# Fitting a minibinder to a fungal lysozyme

A tryptophan on a glycine-rich loop is the landmark of this site on a fungal lysozyme, offering a broad ring for a binder to lean against. The binder is a 75-residue miniprotein with three helices and a short tail.

Target sequence: MSTHANGSAKKEDSGDCCRAVNREGLDLIARWEGFVASPAPDPIGLPTVGYGHLCQQENCAEVKYEFPLTKATALQLLNDDIPKYAICLAKHLNDDVRLNDNQWAALVSWVYNVGCDNAKTSTLVKRLNGGADPNTVAKQELPKWNKAGGKVWQGLVNRRADEVRLFTTVPSKQ

Starting binder: MSEEEKLRRIFERYMKKAEAEMRRFLKTLSKAKLAKAFVRLYERYEKKFERLPEKYEDQLEFFFLRYLTRYFLQE

Predicted structure:
Amino acid sequence: MSTHANGSAKKEDSGDCCRAVNREGLDLIARWEGFVASPAPDPIGLPTVGYGHLCQQENCAEVKYEFPLTKATALQLLNDDIPKYAICLAKHLNDDVRLNDNQWAALVSWVYNVGCDNAKTSTLVKRLNGGADPNTVAKQELPKWNKAGGKVWQGLVNRRADEVRLFTTVPSKQ
Amino acid sequence: MSEEEKLRRIFERYMKKAEAEMRRFLKTLSKAKLAKAFVRLYERYEKKFERLPEKYEDQLEFFFLRYLTRYFLQE
């Protein structure tokens, strides 16, 4: 019965502390968000740069890296953005919910995509908090998040499948 | 001019038109109506791309999905 699920949703209470997302998780997020090197006019509002960074100021003035971004600095920007979503996840999971590094990374990828408001009220989080088996929960609940505007999108179907795959893959590094 | 360049220019022209329509919807529609309008806009352009290489249909989906997930992701 050894699963190496020793990783837990640990919370460090020392400021900027939060559980890091491993490289597999960063690569998954980067793959599905796509790379944008510089701000460009956006028909809807403020642009997205890097790997899914939604700009908060005109010309993305809040971004501390020079444009054009490289893939390396875009990954740094992604790492800078991740704590917001990791804190959301950690805040809404009971302290006794234990996730390994791949499970953690997959859920952070999901929260990054669907947003904290959706994640915190989800059946997925409720079931984890209720003590259900994490792999079973991920397989059943992540695929439900495949719609935008009332339509199922194949890109969301595929992303959820990748997140399930990561979630259910035992980490090579324990 | 190569056939690939001709197709790319056609795709870019369609995407500019789609962007202009999205901007118009933002000025004229409530948030509650935007999701359906964007989905209907996607579906109209998807039909135009049925005869183009699959990569352009994938790029079209990526374009709309990026904006739709920002505001309207749900299940």
């Amino acid at each position: 019965m050894s699963t190496h699920a020793n990783g837990s949703a640990k919370k460090e209470d020392s400021g900027d502390c939060c559980r890091a997302v491993n490289r597999e998780g960063l690569d998954l997020i980067a793959r599905w968000e796509g790379f944008v090197a510089s701000p460009a006019p956006d028909p809807i509002g403020l642009p997205t740069v890097g790997y899914g960074h939604l700009c908060q100021q005109e010309n993305c003035a809040e971004v501390k890296y020079e444009f054009p971004l490289t893939k390396a600095t875009a990954l740094q920007l992604l790492n800078d953005d991740i704590p917001k979503y990791a804190i959301c996840l950690a805040k809404h999971l009971n302290d006794d919910v234990r996730l390994n590094d791949n499970q953690w990374a997959a859920l952070v990828s999901w929260v990054y995509n669907v947003g904290c408001d959706n994640a915190k009220t989800s059946t997925l989080v409720k079931r984890l908090n209720g003590g259900a088996d994490p792999n079973t929960v991920a397989k059943q609940e992540l695929p439900k998040w495949n719609k935008a505007g009332g339509k199922v999108w194949q890109g969301l179907v595929n992303r959820r499948a990748d997140e399930v795959r990561l979630f259910t893959t035992v980490p090579s590094k324990q | 001019m190569s056939e690939e360049e001709k197709l790319r220019r056609i795709f870019e022209r369609y995407m500019k038109k789609a962007e202009a329509e999205m901007r118009r919807f933002l000025k004229t529609l409530s948030k509650a109506k935007l999701a359906k309008a964007f989905v209907r806009l996607y579906e109209r352009y998807e039909k135009k791309f049925e005869r183009l290489p699959e990569k352009y249909e994938d790029q079209l989906e990526f374009f709309f999905l990026r904006y739709l997930t920002r505001y309207f992701l749900q299940e």

The structures here are predicted, and every change in binding is computed from them rather than measured.

At the start, the binder's Tyr42, Glu61, Leu65 and Leu68 surround that tryptophan, Trp153. Binder Tyr67 and Arg70 meet a second target loop at Asp42. Each round makes several swaps in the template, meaning the best binder so far.

## Round 1

What happens with A18I in helix 1 and L73M in the tail?

Prediction: The modelled interface improves, and both swaps enter the template. Binder position 18 has no stable target contact before or after. Met73 keeps leucine's place against the target's Val114, Trp145 and Leu156, while binder Gln74 gains packing against target Lys147. Flexible methionine may fit this hydrophobic patch better, though Ile18 could contribute indirectly.

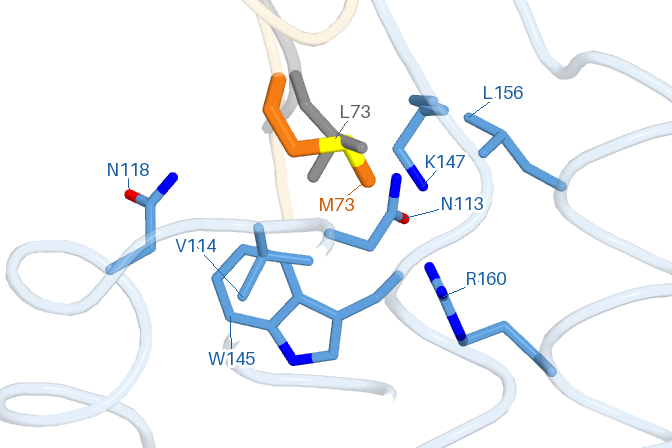
L73M, with the old side chain in gray, the new in orange, and target residues including Val114, Trp145 and Leu156 in blue. Throughout, dashed lines are the polar contacts of just the one model drawn; the text goes by what most predictions agree on, which may be fewer bonds.

## Round 2

How does the template respond to R23L, E43D, E61H and M73Y?

Prediction: Predicted affinity is much lower, so the swaps are dropped. Leu23 still meets target Pro43, and Asp43 gains a salt bridge to target Lys151. However, His61 lacks glutamate's hydrogen bond to the target's Gln154 backbone. Tyr73 keeps methionine's partners, but neighbouring tail residues lose contacts with target Gly150 and Trp145, perhaps displaced by the bulky ring.

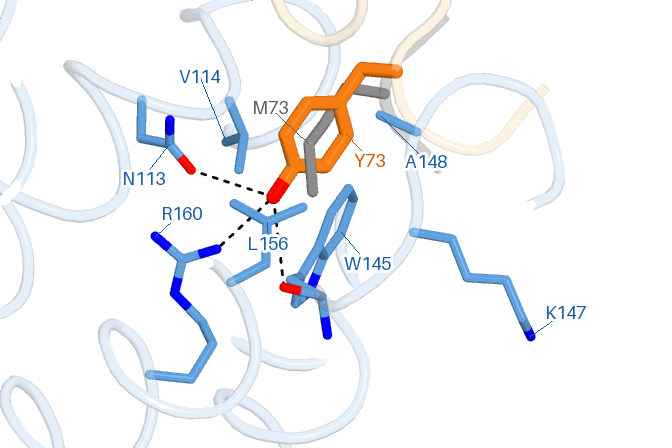
M73Y beside target Val114, Trp145 and Leu156.

## Round 3

What follows from V39I in helix 2, with M73F, Q74D and E75Q in the tail?

Prediction: Predicted affinity decreases, and the template stands. Ile39 trades target Gly149 for Trp153, and Phe73 trades target Leu156 for Asn113. Asp74 adds a hydrogen bond to the target's Gly149 backbone, while Gln75 removes a negative charge near target Glu141. A poorly fitting ring at 73 may outweigh these apparent gains, but no swap is isolated.

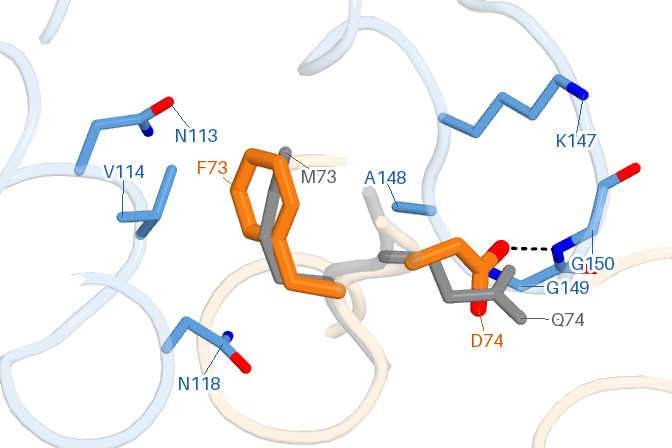
M73F and Q74D near target Asn113, Val114 and Lys147 through Gly150.

## Round 4

Where do E19T, L26V, V39I and Y67I, spread over all three helices, lead?

Prediction: Predicted affinity is higher, and this design becomes the template. Thr19 lets go of target Pro43, while Val26 and Ile67 move onto it from target Ile44. Ile39 again reaches target Trp153. The hydrogen bond to target Asp42 passes from binder Tyr67 to Tyr71. Compact hydrophobic side chains plausibly suit the proline ring, though the credit belongs to the whole set.

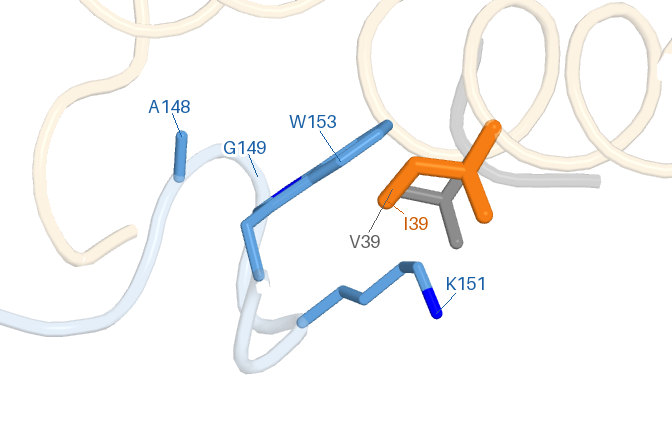
V39I with target Gly149, Lys151 and Trp153.

## Round 5

What if F62T and F72D replace two rings in helix 3?

Prediction: The modelled interface deteriorates, and neither swap stays. Binder position 62 only grazes the target in either form. Phe72 makes a backbone hydrogen bond with target Gly149, whereas Asp72 hardly reaches it, and binder Tyr71 loses target Asp42 too. The side chain at 72 may help position the backbone for bonding.

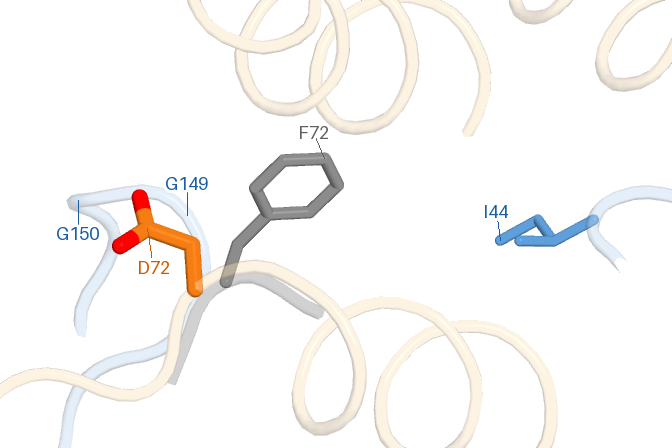
F72D near target Ile44, Gly149 and Gly150.

## Round 6

How do A32E in helix 2 and T69V in helix 3 fare?

Prediction: Predicted affinity is about the same, so the template is kept. Binder position 32 makes no lasting target contact. Val69, with a methyl in place of threonine's hydroxyl, keeps target Leu156 and adds Asn113. Elsewhere, new packing appears while hydrogen bonds to the target backbone at Glu33 and Lys144 disappear, possibly an even trade.

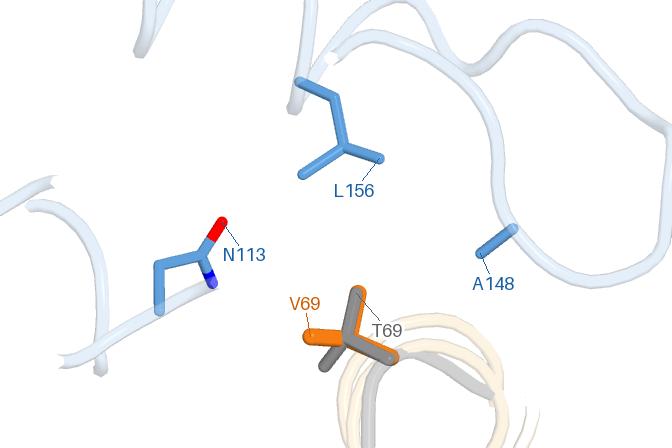
T69V beside target Asn113, Ala148 and Leu156.

## Round 7

What does T69V do when paired with F25M in helix 1?

Prediction: The modelled interface is essentially no better or worse, and the pair is set aside. Neither Phe25 nor Met25 engages the target steadily, and Val69 repeats its contacts from round 6. Together, these rounds suggest that position 69 accepts either small branched side chain.

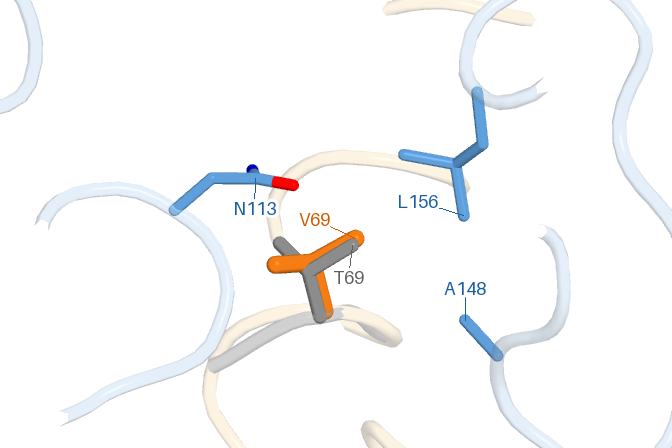
T69V with target Asn113, Ala148 and Leu156.

## Round 8

What comes of placing aromatic rings in helix 1 with M22W and V26Y?

Prediction: Predicted affinity decreases sharply, leaving the template as it is. Both original residues rest against target Pro43. Trp22 extends to target Ile44 as well, and Tyr26 shifts onto it. Across the site, binder Glu61 loses its hydrogen bond to target Gly155, and binder Leu68 leaves target Ala148. The large rings may wedge the binder out of position.

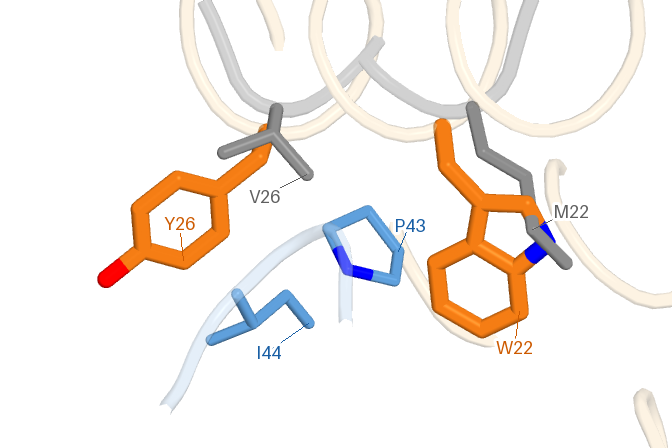
M22W and V26Y with target Pro43 and Ile44.

## Round 9

What is the effect of A35L in helix 2 and R70A in helix 3?

Prediction: The modelled interface deteriorates severely, and both swaps are discarded. Leu35 makes fuller contact with target Gly149 than alanine does. Ala70, however, gives up arginine's salt bridge to target Asp42, its hydrogen bond to the Leu46 backbone and its contact with Leu54. Losing that long, charged side chain is the likelier cause.

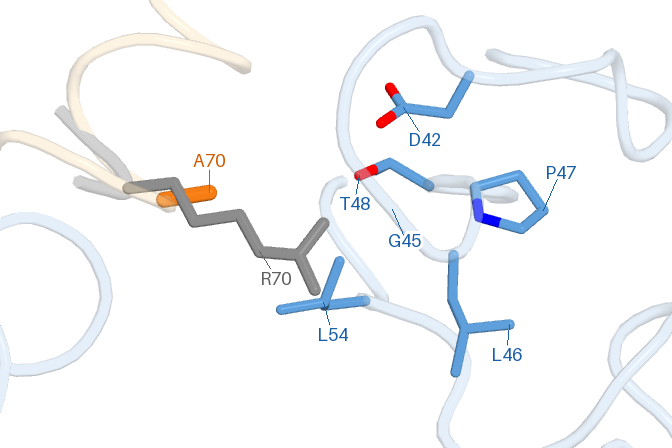
R70A with target Asp42, Leu46 and Leu54.

## Round 10

How does the binder take V26I, A35L, L65F and R70I together?

Prediction: Predicted affinity is far lower, and the template holds. The binder cannot be placed reliably on the target, so there are no new contacts to explain the result. The swaps remove Arg70's charge and enlarge Leu65, which normally lies against target Trp153, Gly155 and Leu156. Either could matter, as could the extra bulk at binder positions 26 and 35.

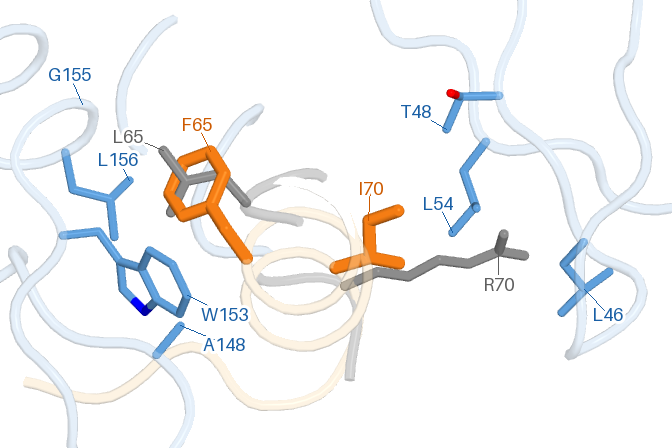
R70I and L65F with target Leu46, Leu54, Trp153 and Leu156.

## Round 11

What about the adjacent helix 3 swaps R70V and Y71K?

Prediction: Predicted affinity is lower, so neither is adopted. Val70 merely brushes target Leu54. Lys71 finds no stable partner, whereas tyrosine touches target Ile44 and hydrogen-bonds to Asp42 and the Gly45 backbone. A positive charge one position along apparently cannot replace what the original pair provides.

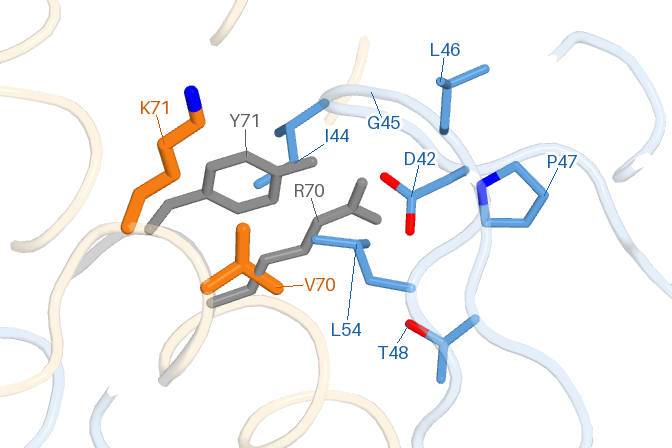
R70V and Y71K near target Asp42, Ile44 and Leu54.

## Round 12

What changes with F49L in helix 2 and L68M in helix 3?

Prediction: Predicted affinity increases, and the template takes both swaps. Binder position 49 has no steady partner on the target, and Met68 touches target Ala148 and Trp153 just as leucine does. In the tail, Met73 regains target Leu156 and Gln74 shifts toward target Lys147 and Gly149. Met68 may mould better to the tryptophan, but the contacts do not reveal which swap helps.

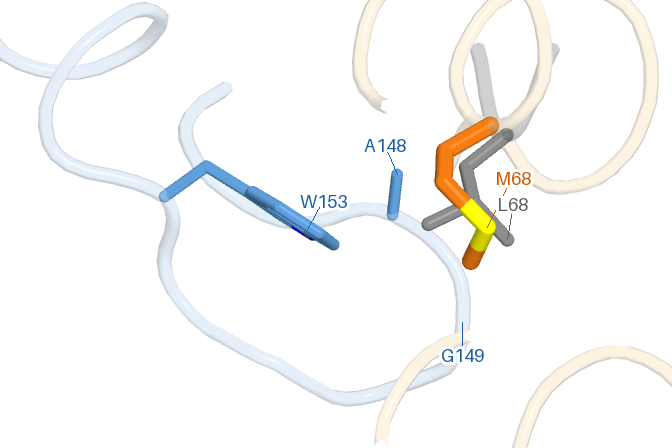
L68M beside target Ala148, Gly149 and Trp153.

## Round 13

How do F38V and I39V in helix 2 combine with Y71K and M73E?

Prediction: The modelled interface deteriorates, and the template is unchanged. Val38 nearly loses target Ile44, while Val39 keeps its partners. Lys71 now bonds to target Asp42 and the Leu46 backbone, but binder Arg70 loses those same bonds, suggesting competition. Glu73 leaves methionine's hydrophobic patch, probably because a charge is costly to bury there.

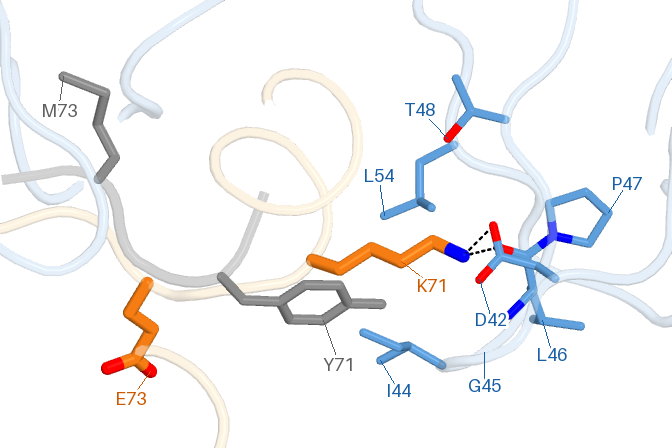
Y71K and M73E, shown with target Asp42, Ile44, Leu46 and Leu54.

## Round 14

What results from R70F, with E75D at the tip of the tail?

Prediction: Predicted affinity decreases, and the pair is dropped. Phe70 retains contact with target Leu54 but cannot make arginine's polar bonds. The shorter Asp75 escapes the like charge of target Glu141, yet also loses Trp145. Hydrophobic contact alone seems insufficient at position 70.

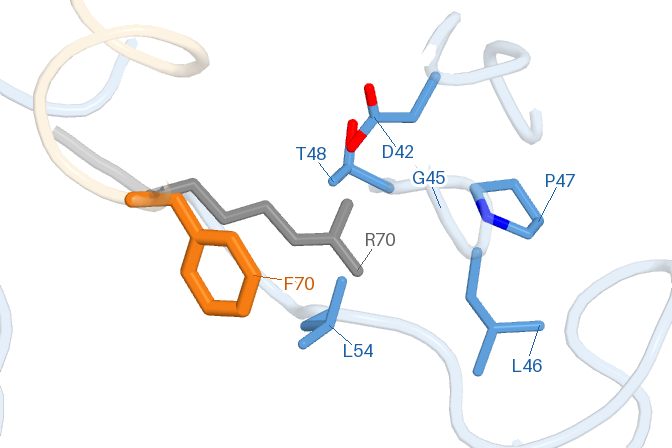
R70F near target Asp42, Leu46 and Leu54.

## Round 15

Where do M22L in helix 1 and M73N in the tail take the design?

Prediction: Predicted affinity is lower, so both methionines stay. Leu22 preserves the contact with target Pro43. Asn73 abandons target Val114, Trp145 and Leu156 for a backbone hydrogen bond with Gly149, while binder Phe72 and Gln74 lose their backbone pairing with that loop. Without a hydrophobic anchor, the tail appears to slip out of register.

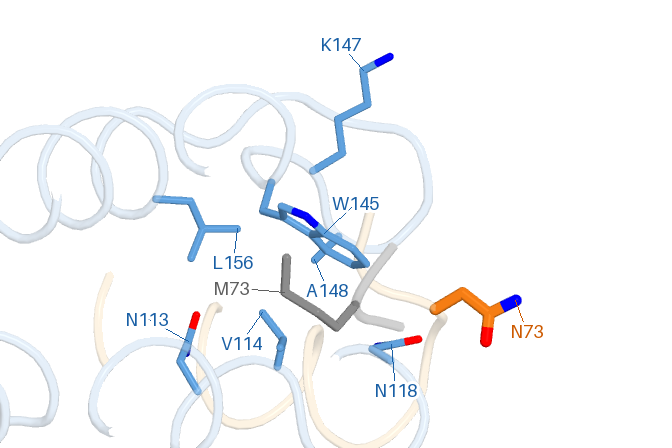
M73N with target Val114, Trp145, Lys147 and Leu156.

## Round 16

What do F62R and T69V do together in helix 3?

Prediction: Predicted affinity barely moves, and the template is retained. Arg62 touches target Gly34 where phenylalanine meets Trp32, and Val69 again adds target Asn113. Binder Glu75 gains a hydrogen bond to target Thr123, while binder Gln74 loses its bonds to target Lys147 and Gly149. These changes may roughly cancel.

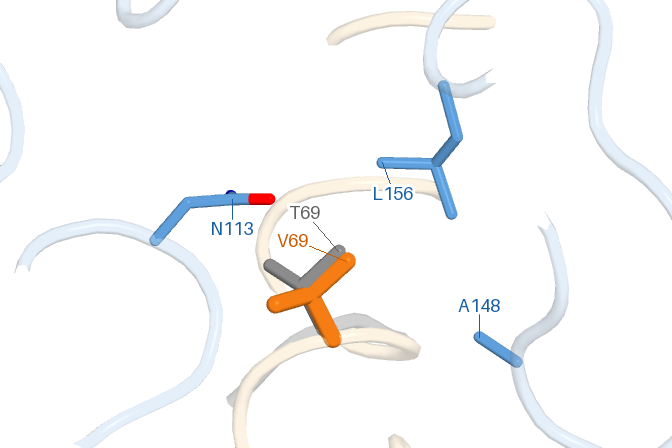
T69V near target Asn113, Ala148 and Leu156.

## What this target wants

The best design comes from round 12 and carries A18I, E19T, L26V, V39I, F49L, Y67I, L68M and L73M. Its predicted affinity is much higher than the starting binder's, and its interface is modelled with confidence.

Final binder: MSEEEKLRRIFERYMKKITAEMRRFVKTLSKAKLAKAFIRLYERYEKKLERLPEKYEDQLEFFFLRIMTRYFMQE

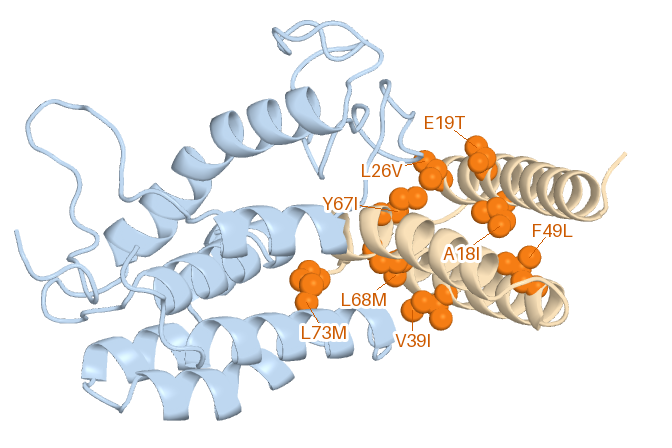
The final complex, with the target in pale blue, the binder in pale orange and side chains that differ from the start as orange spheres.

Helix 3 and the tail carry most of the interface. Facing target Asp42, the predictions favor binder Arg70 and Tyr71, which combine polar bonds with packing. Every design that replaces either has lower predicted affinity, although each carries other swaps too.

Against the target's Val114, Trp145 and Leu156, the predictions favor a flexible hydrophobic residue such as methionine at binder position 73. Designs with aromatic, polar or charged residues there all fare worse. On either side, binder Phe72 and Gln74 pair with the target backbone at Gly149 and Lys147.

Around target Trp153, the favored design sets binder Tyr42, Phe64, Leu65 and Met68 against the ring, with Glu61 hydrogen-bonding to the nearby backbone. At target Pro43 and Ile44, it uses moderately sized hydrophobic residues, including binder Met22, Val26 and Ile67. Binder position 69 accepts threonine or valine.

The predictions argue against large rings at binder positions 22 and 26 together, and against gaining new contacts at the expense of Arg70's salt bridge or the tail's hydrophobic anchor.